The target is a GNAT family acetyltransferase, or one domain of it: MTYGVRWAHSDEASSVADLLSAFHREFDAPTPEHAVLTDRVTQLLRQDTTWALVAGKPACALALVTVRTNVWHPGGVALLDELYVAPDRRGQGIGSAMMTELARRVRAEGIGLLEVNVDEPDVDAIRFYERHCFLASEPGSSDRAFYLWQEFCAGRMRP

The starting design is an 86-residue minibinder: SELVLTIETDDFSLELYANEDGTEFDLVLTFKVEENEVNFYLDFGENSAVAILEDIVGDDAEIEIDAEAEFDENGDLVVYVYGYAR

Predicted starting complex, target first:
Amino acid sequence: MTYGVRWAHSDEASSVADLLSAFHREFDAPTPEHAVLTDRVTQLLRQDTTWALVAGKPACALALVTVRTNVWHPGGVALLDELYVAPDRRGQGIGSAMMTELARRVRAEGIGLLEVNVDEPDVDAIRFYERHCFLASEPGSSDRAFYLWQEFCAGRMRP
Amino acid sequence: SELVLTIETDDFSLELYANEDGTEFDLVLTFKVEENEVNFYLDFGENSAVAILEDIVGDDAEIEIDAEAEFDENGDLVVYVYGYAR
């Protein structure tokens, strides 16, 4: 079976929202109503700083990326916010194909850094990102950085 | 050999072909780039091929690749990667 990787635009926001919802359901995470999520994705994809890659017809995989300005990288910094491949499509090169196109675009647009956060116990994800040249520590060091967060969402349970 | 995977965007394409038993692979990557970028995109093609093939065949497989690059009639850089997995 052949599947193509392509950039999604705001008119495909419903498909992107479907994949984000599927991702959250896999981990029993709360998800906004589909219409709400679709509207949020539509508005984000109209900005040139949010990118979505999808694969398959119908779409079975998603990479969602945010590009931010940064004082040390004049072309910006890209963060891979979400990477999801439907369970029955894993191990077929789809995730790596999306990462290939993402890395190509990041380089071609002069973006100086591509980031991702991954949970330490997820050794499979860490190995996947290492195949794509991500580093967890500076060369010559075993020290790692931690992702730390603080919520400010008034009156709402985390989704 | 069968076509397994494609990428097709405005500036980049990739086609991955595999033989029937999944041990030999051909990747064809096409880039809209200048001649002074050839070495970078050859290395990019090699690294991408290894990552994709390891995703498909698993980390325990031994993968060897051979790659070459040339410009086609349209002025696009084409990187050909041939892979063996054992």

The site combines a target strand, Y3 to W7, with a helical face that includes S96, T100, R104 and R107, flanked by Q92, G93, R131 and H132. The binder's first strand pairs with the target strand, while its sheet and helix cover the helical face. All structures and outcomes here come from computed predictions, with no affinity measured. Every swap is in the binder.

## Mutant 1

V4F replaces a valine that grazes target M1, T2 and Y3, L14I a leucine without lasting target contact, and E37K a glutamate that brushes target R107. Are these swaps likely to harm binding?

Yes, they are predicted to be harmful, so the starting design stays the running best. Binder I14 reaches target A97, but F4 makes only glancing contacts and K37 none that last. Binder I7 loses target T100 and E101, and binder E8 loses its backbone hydrogen bond to target V5. The first strand may sit less well, though no single swap can be blamed.

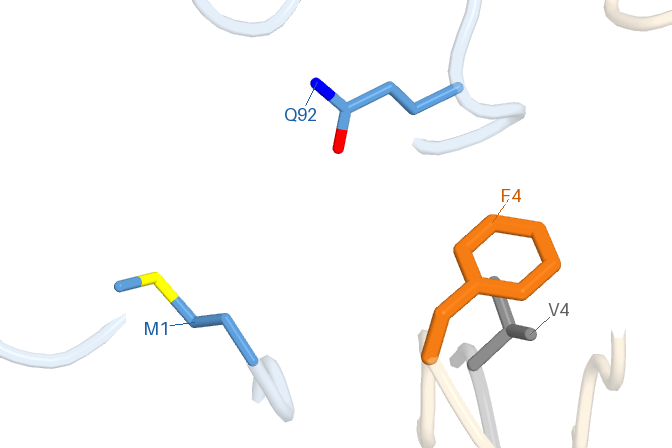
V4F near target M1 and Q92, with the old side chain gray, the new one orange and target residues blue. Dashes in these pictures mark polar contacts in a single prediction; the discussion ignores those that don't recur across predictions.

## Mutant 2

D10P changes a loop residue with no stable target contact. Is binding better afterward, or not?

Better, yes, in the prediction, and D10P is carried forward. The proline also stays off the target, while binder E54 gains a salt bridge to target R131. Proline restricts the backbone, so it may steady the turn after the first strand.

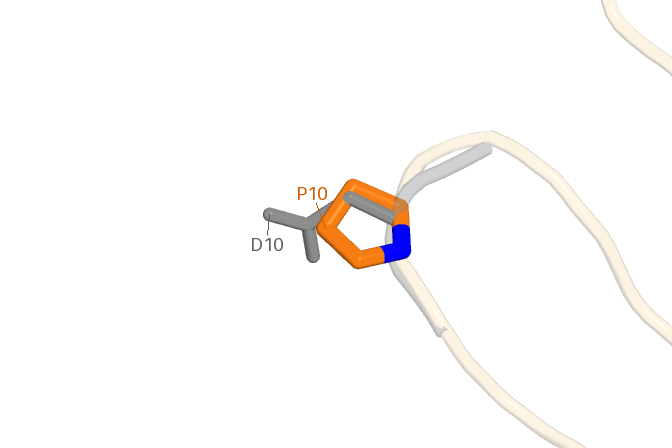
D10P, with no target residue close enough to draw.

## Mutant 3

Binder I52, in the helix, rests against target S96 and A97. What is the binding consequence of I52Y?

Greatly reduced predicted binding, so isoleucine stays. The mutant cannot be placed reliably on the target. Tyrosine is probably too bulky where the two helices meet.

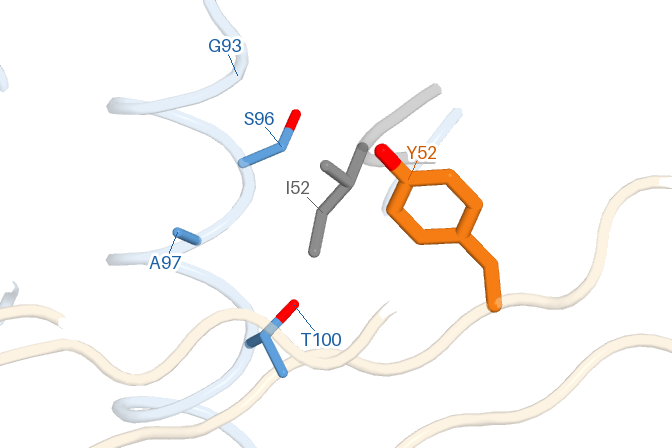
I52Y laid onto the earlier pose, with target G93, S96, A97 and T100.

## Mutant 4

Binder F12 lies against target T100 and R104. Binder F40 leans on target R107, which binder Y41 only skims. Do F12Y, F40I and Y41I together make a weaker binder?

Yes, a far weaker one is predicted, with no dependable pose, and all three are dropped. A buried hydroxyl or the loss of two helix rings could be responsible, but their effects cannot be separated.

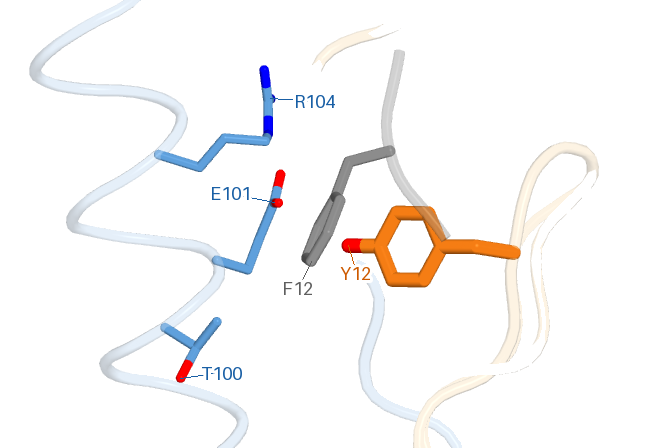
F12Y laid onto the earlier pose, with target T100, E101 and R104.

## Mutant 5

Binder T6 forms backbone hydrogen bonds with target Y3 and V5. Is T6I likely to be harmful?

Yes, the model expects weaker binding, and threonine is kept. Isoleucine preserves both bonds and touches target T2, but binder I7 loses target T100. Both side chains are branched and suit strands, so threonine's hydroxyl or smaller size may matter.

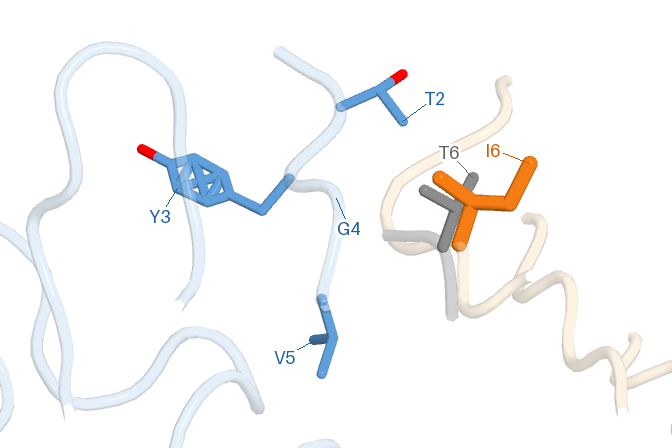
T6I beside target T2, Y3, G4 and V5.

## Mutant 6

Binder E8 pairs through its backbone with target V5. Does E8I improve binding, or not?

It does not. Predicted binding is worse, and the swap is set aside. Isoleucine only grazes target V5, without the hydrogen bond. With little here for a hydrophobic side chain to cover, an acidic one may suit the position better.

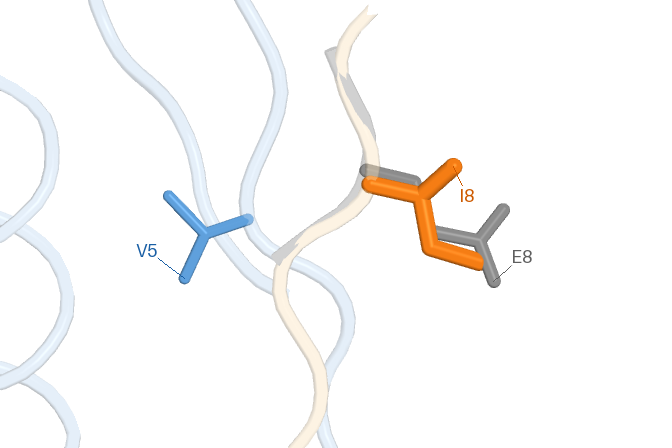
E8I beside target V5.

## Mutant 7

Binder Y41 makes only light contact with target R107. What does Y41R do to binding?

Predicted binding falls sharply, no reliable pose emerges, and tyrosine stays. So light a contact hardly explains the loss. Arginine may repel target R107, or the ring may support the binder's own fold.

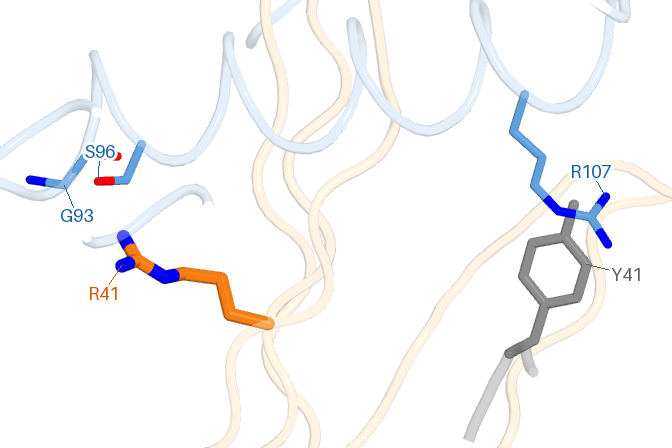
Y41R laid onto the earlier pose, with target G93, S96 and R107.

## Mutant 8

Binder I56 covers target Q92 and G93. Might I56T weaken the binder?

Yes, it is computed to be far weaker, with no trustworthy placement, and is discarded. Glycine has no side chain, so target G93 leaves a flat patch that isoleucine probably covers better than the smaller, polar threonine.

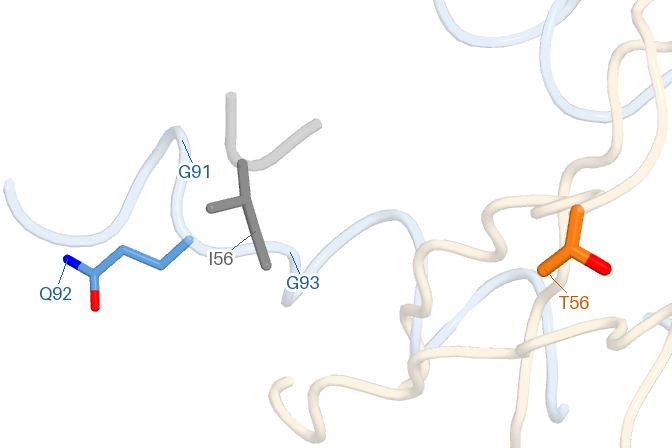
I56T laid onto the earlier pose, with target G91, Q92 and G93.

## Mutant 9

T6Q returns to the threonine paired with target Y3 and V5. Is it likely to harm binding?

Yes, harm is predicted, and the running best stands. Glutamine keeps only the bond to target Y3. Binder I7 also loses target T100, and binder D59 loses target R127. Taken with T6I, this suggests that the position favors a side chain both compact and polar.

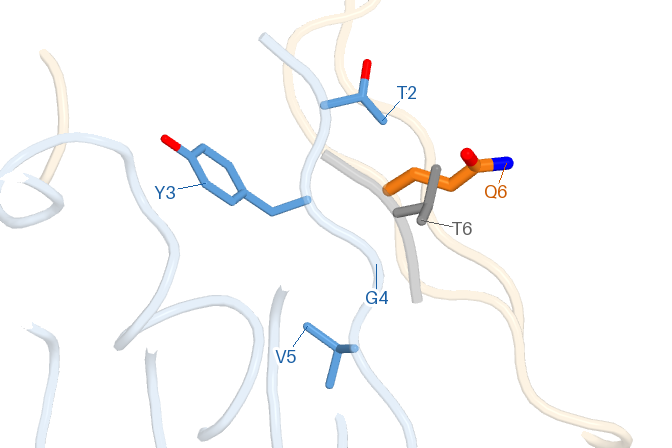
T6Q beside target T2, Y3, G4 and V5.

## Mutant 10

Binder T9 sits against target W7 and E101. Is binding better after T9V, or not?

Better, yes, as modelled, and T9V joins D10P in the running best. Valine keeps both contacts, while binder F31 loses target R104. No added contact explains the gain. A methyl in place of a hydroxyl may be easier to bury beside tryptophan.

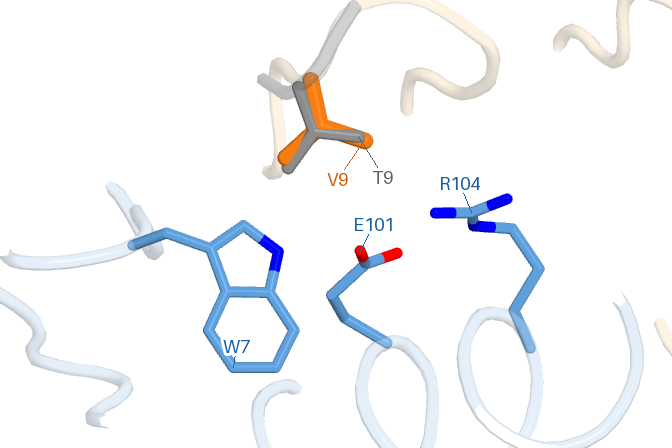
T9V with target W7, E101 and R104.

## Mutant 11

Binder T6 pairs with target Y3 and V5, binder S48 touches target T100, and binder E73 lies in a loop without lasting target contact. How do T6E, S48Q and E73D together affect binding?

Predicted binding is much reduced, and none is kept. Binder Q48 hydrogen-bonds to target T100 and H132, while binder D73 stays clear. However, backbone bonds vanish between binder L3, V4 and E6 and target T2, Y3 and V5, respectively. Frayed strand pairing plausibly outweighs the new bonds, though no swap is isolated.

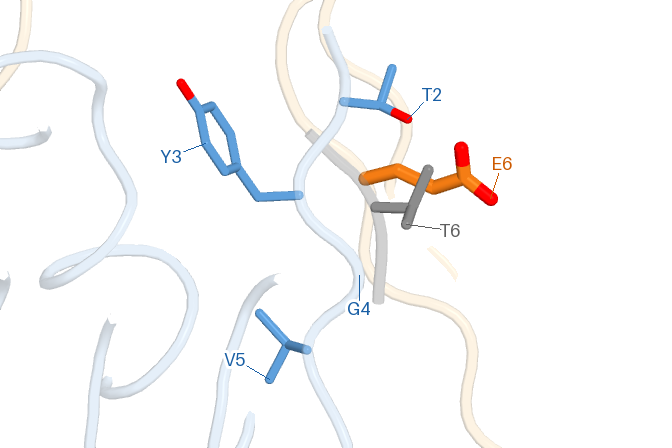
T6E beside target T2, Y3, G4 and V5.

## Mutant 12

Binder L3 touches and hydrogen-bonds to target T2, binder E8 now only brushes target V5, and binder I56 covers target Q92 and G93. Would L3A, E8R and I56K make a weaker binder?

Yes, a much weaker one is expected, with no credible pose, so the running best is unchanged. Given I56T, losing that isoleucine is a reasonable suspect, but the other swaps may contribute.

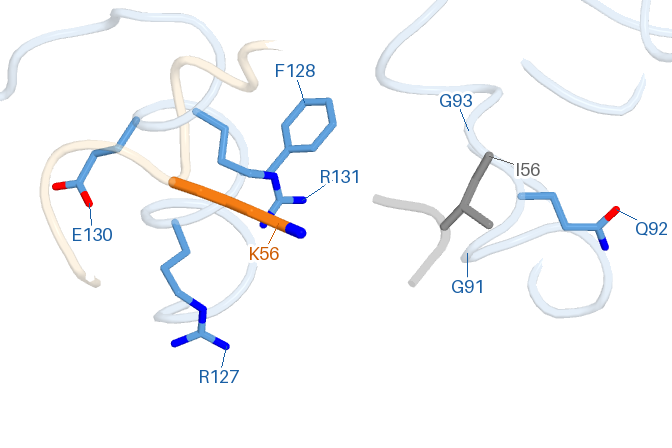
I56K laid onto the earlier pose, with target residues including Q92, G93, R127 and R131.

## Mutant 13

Binder L29, in the third strand, has no persistent target contact. Is L29M likely to be harmful?

Yes, it is predicted to be very harmful, and it is not adopted here. The model finds no convincing placement. Contacts do not explain this, though methionine may disturb the binder's internal packing.

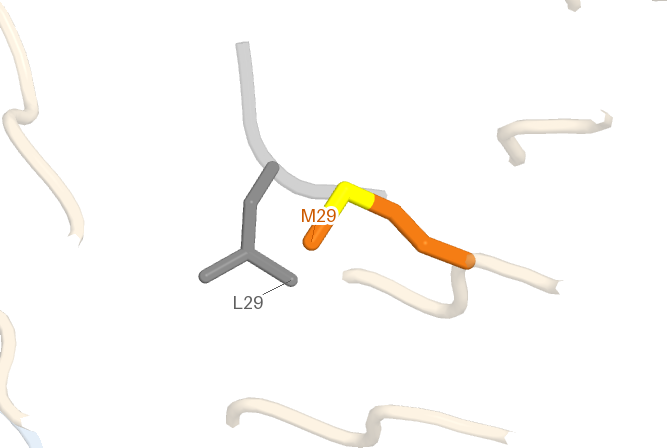
L29M laid onto the earlier pose, with no target residue close enough to draw.

## Mutant 14

Binder E8 skims target V5, while binder L29 and L42 have no stable target contacts. Is binding better after E8D, L29M and L42K together, or not?

Better, yes, by prediction, and all three enter the running best. Binder M29 just reaches target T100, while D8 and K42 stay off the target. Binder F12 and F31 regain target E101 and R104, respectively, and binder N47 hydrogen-bonds to the backbone of target R131. Binder I7 and E54 lose some packing.

Since L29M alone fares so badly, its effect evidently depends on one or both companions. The helix may settle differently against the sheet, but no single swap earns the credit.

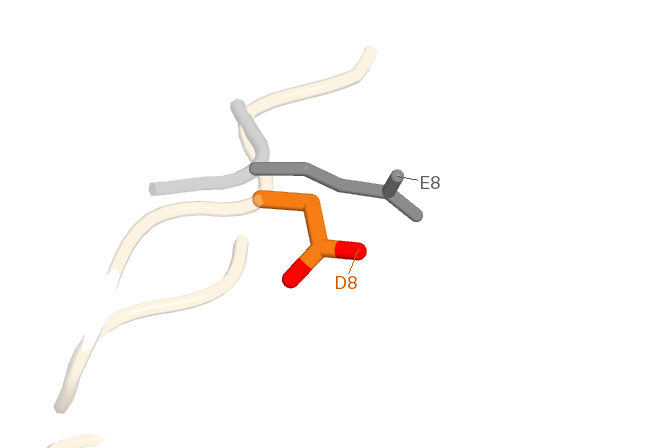
E8D, with no target residue close enough to draw.

## Mutant 15

Binder E37 now forms a salt bridge with target R107. What is the binding consequence of E37D?

Predicted binding is essentially unaltered, and the running best keeps glutamate. Aspartate preserves the salt bridge, though binder Y41 loses its hydrogen bond to target R107. Either acidic side chain seems to serve.

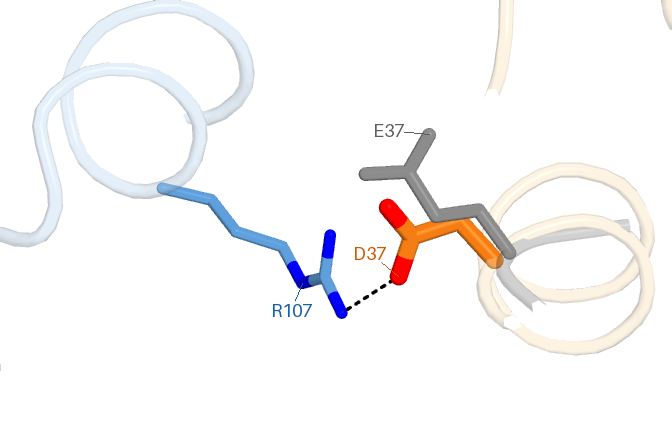
E37D beside target R107.

## The resulting design

The overall best is mutant 14, which carries E8D, T9V, D10P, L29M and L42K and is predicted to bind far better than the start, with a confidently modelled interface: SELVLTIDVPDFSLELYANEDGTEFDLVMTFKVEENEVNFYKDFGENSAVAILEDIVGDDAEIEIDAEAEFDENGDLVVYVYGYAR

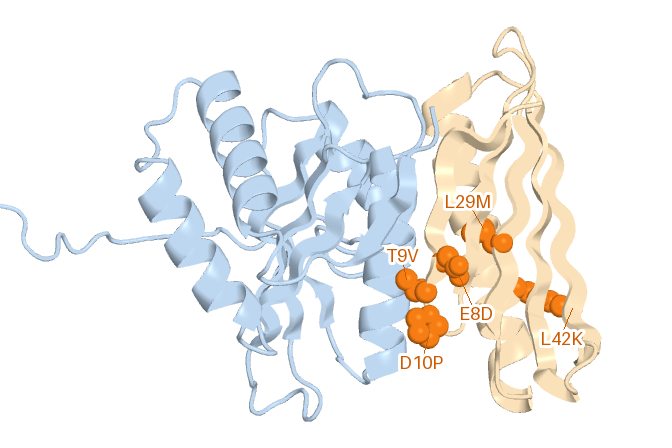
The final complex, with the target pale blue, the binder pale orange and side chains that differ from the start as orange spheres.

## What this target wants

The predictions favor a binder strand that pairs with target Y3 and V5, with threonine at position 6 and hydrophobic side chains at 5, 7 and 9. They also favor proline in the following turn and, more tentatively, an acidic residue at 8.

On the helical face, the best model sets binder F12, F31 and F44 around target R104, and meets target R107 with acidic E37 and aromatic F40 and Y41. Binder I52 covers target S96 and A97, binder I56 covers target Q92 and G93, and binder N47 and E54 make polar contacts with target R131.

The predictions disfavor a large ring at binder position 52, a polar side chain at 56, arginine at 41 and changes that loosen the strand pairing. Methionine at 29 is favored only alongside E8D and L42K, so even swaps with little target contact need judging in context.